User: The target is ATP synthase subunit delta from unclassified Oscillospiraceae, possibly a single domain of it. The site mixes greasy side chains with charged ones, so how does a binder cover the first kind without leaving the second unpaired? The starting design is an 80-residue minibinder.

Target: MNETGREYATAIFEIALEEDIRNEIYDSLALVKRVFRRERVYIDFLMSPAIPSSDRIEALEQSFSGQINDHVLGLLTVMTLKGHIRYIFDCIEAFRVLYRESTAKSDAYVTSAVELTDDEKAKLKAALTKRSGHKVYMRYKIDPSLMGGLIVEMDNYRYDGSLKHKLKEIKEVMEQ

Starting binder: NVEKLTPKQKEENKAMKAKLEERKAVIERDMAETRRKIAAVGGGGAEYDELREELLALQINHVFFIFVIGVLSRLLEANA

Model: The binder's second helix lays hydrophobic residues against target L31, V35 and F45, while charged residues on both helices pair with target R34, R38, E39 and D55. All structures and binding effects here are computed, not measured.

User: Would swapping the starting design for the I60→F variant improve binding?

Model: No, a large predicted setback. Binder I60, on the second helix, nestles among target L31, V35, S63, F64 and Q67. Phenylalanine reaches the same residues, but nearby binder V63 loses target Q62, suggesting that the ring fits only by disturbing its surroundings.

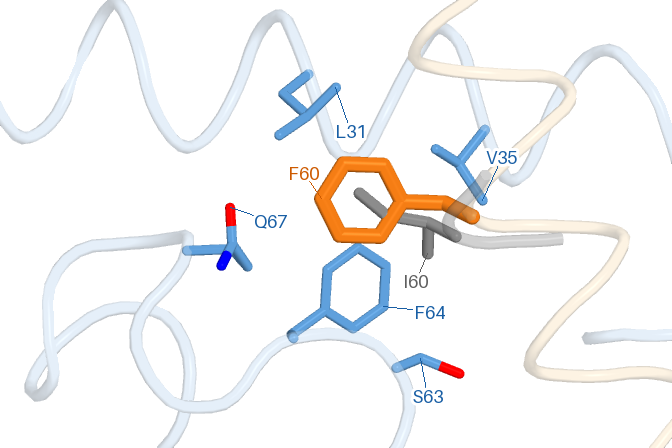
I60→F among target L31, V35, S63, F64 and Q67, with the old side chain gray, the new one orange and the target's residues blue. In every panel, a dashed line is a polar contact in that particular model; the description keeps to bonds found in a majority of the models.

User: Does D30→E/N61→F leave binding intact?

Model: No, it impairs predicted binding. On the first helix, E30 keeps the salt bridge to target R38 but no longer lies against it. F61 touches target V35, R38 and E39 but cannot make asparagine's hydrogen bond to the V35 backbone. Either replacement could be responsible.

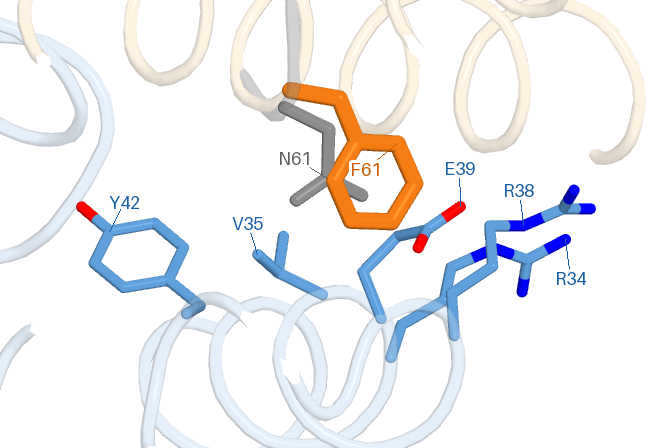
N61→F beside target R34, V35, R38, E39 and Y42.

User: How would you describe the impact of R23→Q/V63→A?

Model: Negative, the predictions say. Neutral glutamine gives up the first helix's salt bridge to target E39, and alanine only grazes target Q62, where valine rests on Q62 and S63. This trial cannot separate the losses.

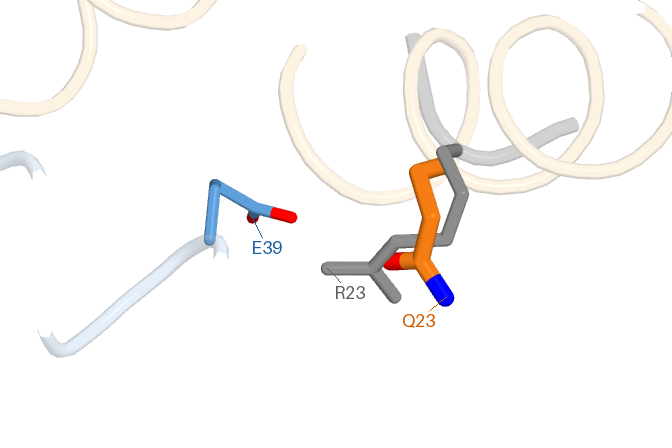
R23→Q near target E39.

User: If we swap in I60→Y, does the binder hold on any differently?

Model: Yes, its modelled hold is far weaker. Tyrosine hydrogen-bonds to target Q67 but loses target S63 and F64. With both aromatics faring badly, this pocket appears to suit a smaller aliphatic side chain.

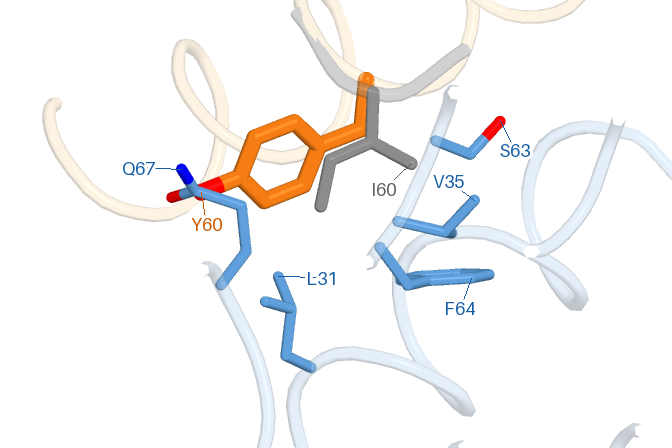
I60→Y among target L31, V35, S63, F64 and Q67.

User: Would E3→M/V63→A improve on the starting design?

Model: Yes, a predicted improvement, and this becomes the working design. E3, in the binder's N-terminal loop, has no lasting partner, whereas methionine settles on the nonpolar target loop at A50, I51 and P52. Binder L72 also meets I51, while A63 only brushes target Q62 and S63. The loop packing is a plausible cause, though the replacements come together.

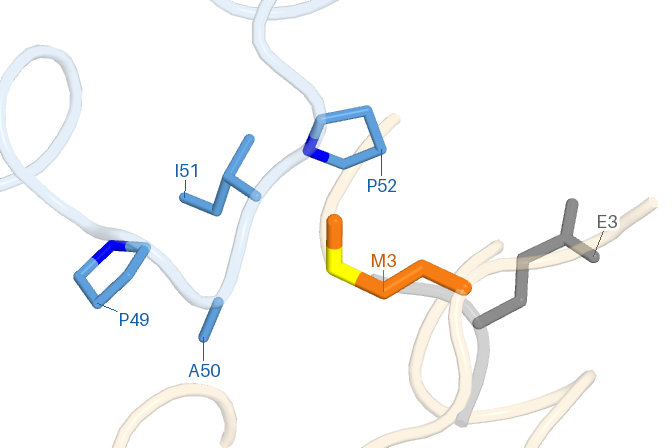
E3→M by target P49, A50, I51 and P52, with the old binder laid onto the new pose.

User: Does binding survive L5→I/Q9→L intact?

Model: No, it is predicted to suffer badly. Binder L5, in the loop, and Q9, on the first helix, both rest on target A50. L9 stays there, but I5 hardly reaches it. Binder M3 also loses target A50 and I51, and binder N13 loses its hydrogen bond to the A50 backbone. The pair seems to unsettle this whole region.

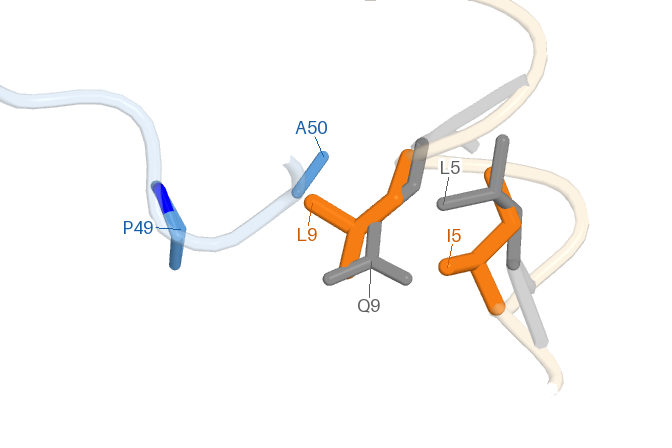
L5→I/Q9→L next to target P49 and A50.

User: What is the impact of E53→F?

Model: Positive, by prediction, and it joins the working design. This second-helix position trades a salt bridge with target R34 for packing against A30, L31 and R34. Covering that nonpolar surface probably repays the trade, since binder E50 and E54 still pair with R34. The gain comes despite binder R74 losing its salt bridge to target D55.

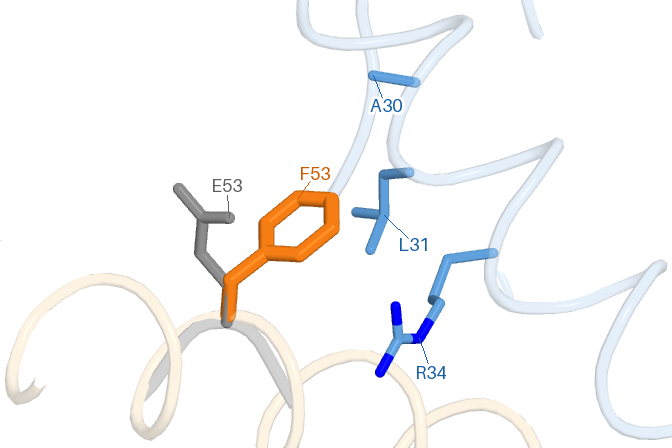
E53→F against target A30, L31 and R34.

User: With M16→Y swapped in, does the binder's hold change?

Model: Yes, it is expected to loosen. Methionine on the first helix lies against target D44 and F45, while tyrosine merely skims target V41. Binder M3, L5 and Q9 also lose contacts with the target loop, so the rigid ring may shift this end of the binder.

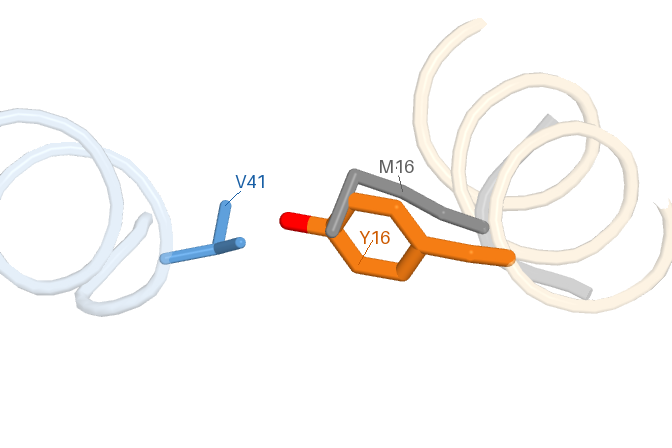
M16→Y near target V41, with the old binder laid onto the new pose.

User: Would trading the working design for the A57→L variant help?

Model: No, a computed setback. Alanine on the second helix sits against target R34. Leucine reaches R38 as well, but binder D30 loses its salt bridge to R38, and binder F53 loses target A30. The added bulk probably disturbs its neighbours.

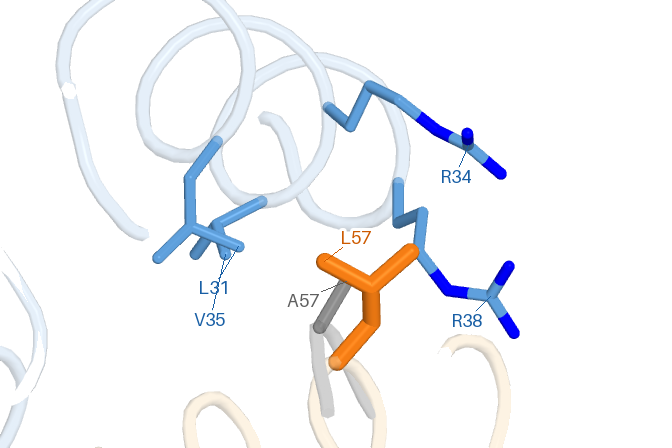
A57→L among target L31, R34, V35 and R38.

User: Does E54→D leave binding intact?

Model: Yes, predicted binding is essentially untouched, and the working design keeps E54. Glutamate on the second helix bridges target R34 and R38, while the shorter aspartate reaches only R34. Binder D30 also pairs with R38, which may cushion the loss.

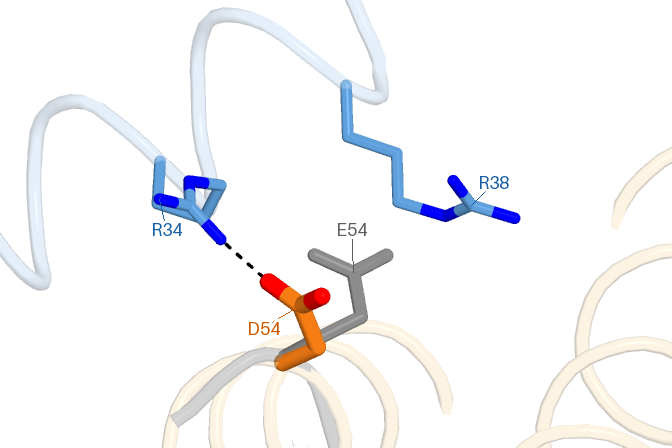
E54→D beside target R34 and R38.

User: How would you describe the effect of M16→Y/F53→W?

Model: Strongly negative in the predictions. Y16 exchanges packing on target D44 and F45 for hydrogen bonds to the V41 and F45 backbone, and binder M3 and L5 again lose loop contacts. W53 keeps phenylalanine's partners and adds target D27. The drop exceeds that of M16→Y alone, suggesting that tryptophan adds a cost in this pairing, though its contacts don't show why.

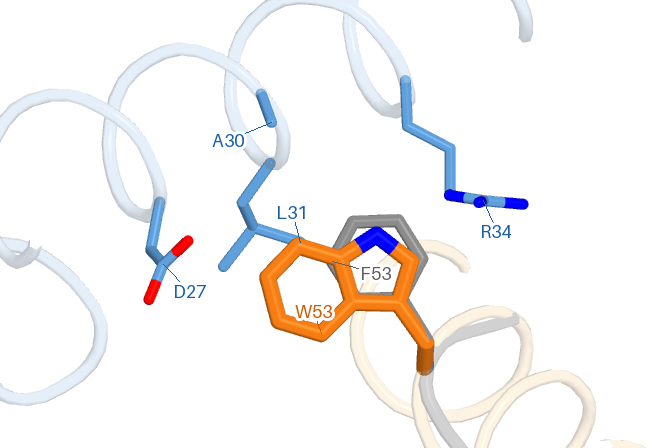
F53→W against target D27, A30, L31 and R34.

User: If we swap in M3→R, does the binder grip any differently?

Model: Yes, it is predicted to lose some hold. Arginine hydrogen-bonds to the backbone of target P49 but abandons methionine's packing on A50, I51 and P52, and binder N13 loses its bond to A50. This loop appears to prefer a hydrophobic partner.

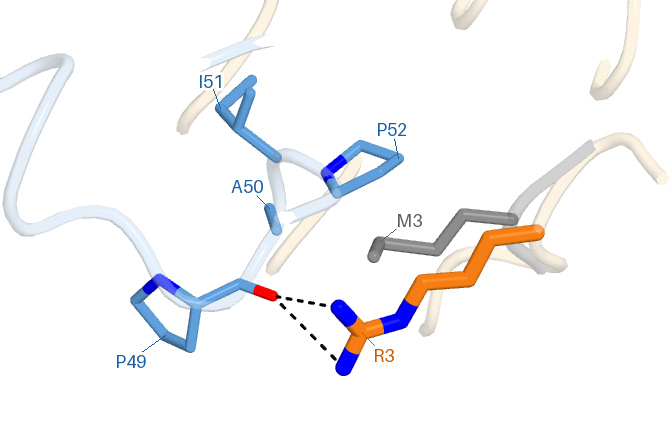
M3→R by target P49, A50, I51 and P52.

User: Would the M3→F/R23→K variant improve on the working design?

Model: No, it is modelled as a lateral change and isn't carried forward. Phenylalanine covers target A50, I51 and P52 as methionine does, and lysine keeps the salt bridge to target E39. Each replacement preserves the chemical character of its position, which may explain the tie.

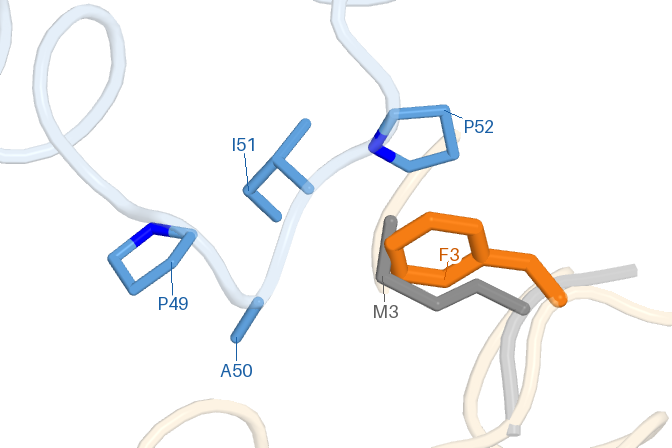
M3→F by target P49, A50, I51 and P52.

User: Is binding left intact by V68→A?

Model: Yes, and predicted binding improves, so the working design takes it on. Both side chains touch target F45 from the second helix, and binder R74 regains its salt bridge to target D55. Alanine may let the helix sit more comfortably, and it favors helices more than valine does, but the contacts don't settle the cause.

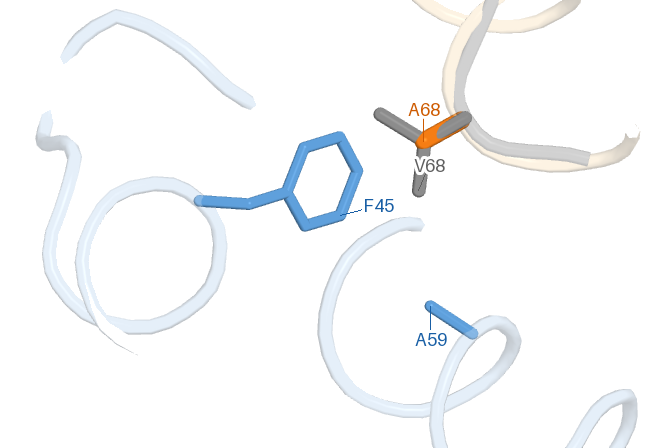
V68→A near target F45 and A59.

User: What impact does F53→L/R74→E have?

Model: Negligible, by prediction, so the working design stands. Leucine keeps target R34 but not A30 or L31, and E74, late in the second helix, loses the salt bridge to target D55. Apparently neither the ring nor that bridge is essential, although the replacements could offset each other.

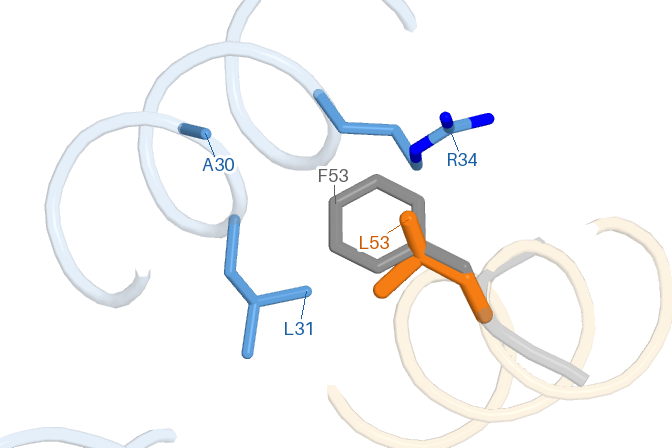
F53→L beside target A30, L31 and R34.

User: Does the binder hold on any differently with N13→W/I27→K?

Model: Yes, its computed hold weakens. Both positions lie on the first helix. Tryptophan leans on target A50 and I51 but forfeits the hydrogen bond to the A50 backbone, and binder M3 and L5 lose loop contacts. Lysine gains a salt bridge to target E39 while giving up isoleucine's contact with R38. Crowding at the loop is plausible, but neither replacement is tested alone.

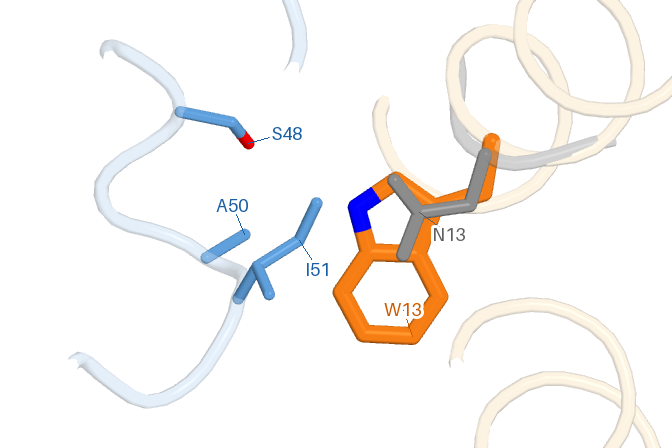
N13→W next to target S48, A50 and I51.

User: Which design comes out best overall?

Model: The one carrying E3→M/E53→F/V63→A/V68→A. It is predicted to bind far better than the start, with a confidently modelled interface.

Final binder: NVMKLTPKQKEENKAMKAKLEERKAVIERDMAETRRKIAAVGGGGAEYDELRFELLALQINHAFFIFAIGVLSRLLEANA

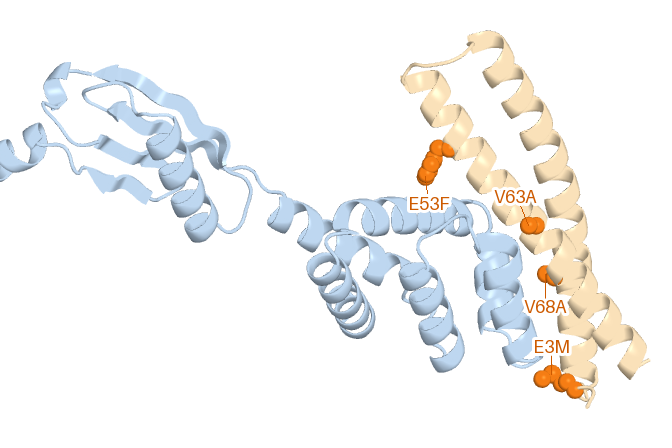
The whole final complex, with the target pale blue, the binder pale orange and the side chains that differ from the start as orange spheres.

User: So what does this target want from a binder?

Model: The predictions favor a hydrophobic second helix with carefully sized side chains. Binder I60 fills the pocket by target L31 and V35, and binder F64, F65 and F67 cover the adjoining surface. Alanine suits binder positions 57 and 68, while 53 does well with phenylalanine and seems to tolerate leucine.

Around that core, they favor acids at binder 30, 50 and 54 facing target R34 and R38, and a positive residue at binder 23 facing target E39. The target loop from A50 to P52 is best met by a hydrophobe at binder 3, methionine or probably phenylalanine, supported by binder L5 and Q9, with flexible M16 on target D44 and F45. The favored designs also keep the hydrogen bonds from binder N13 and N61 to the target backbone.

On the binder, the predictions argue against aromatics at 60, tyrosine at 16, arginine at 3 and extra bulk at 57 or 68, and against new contacts that displace those of their neighbours.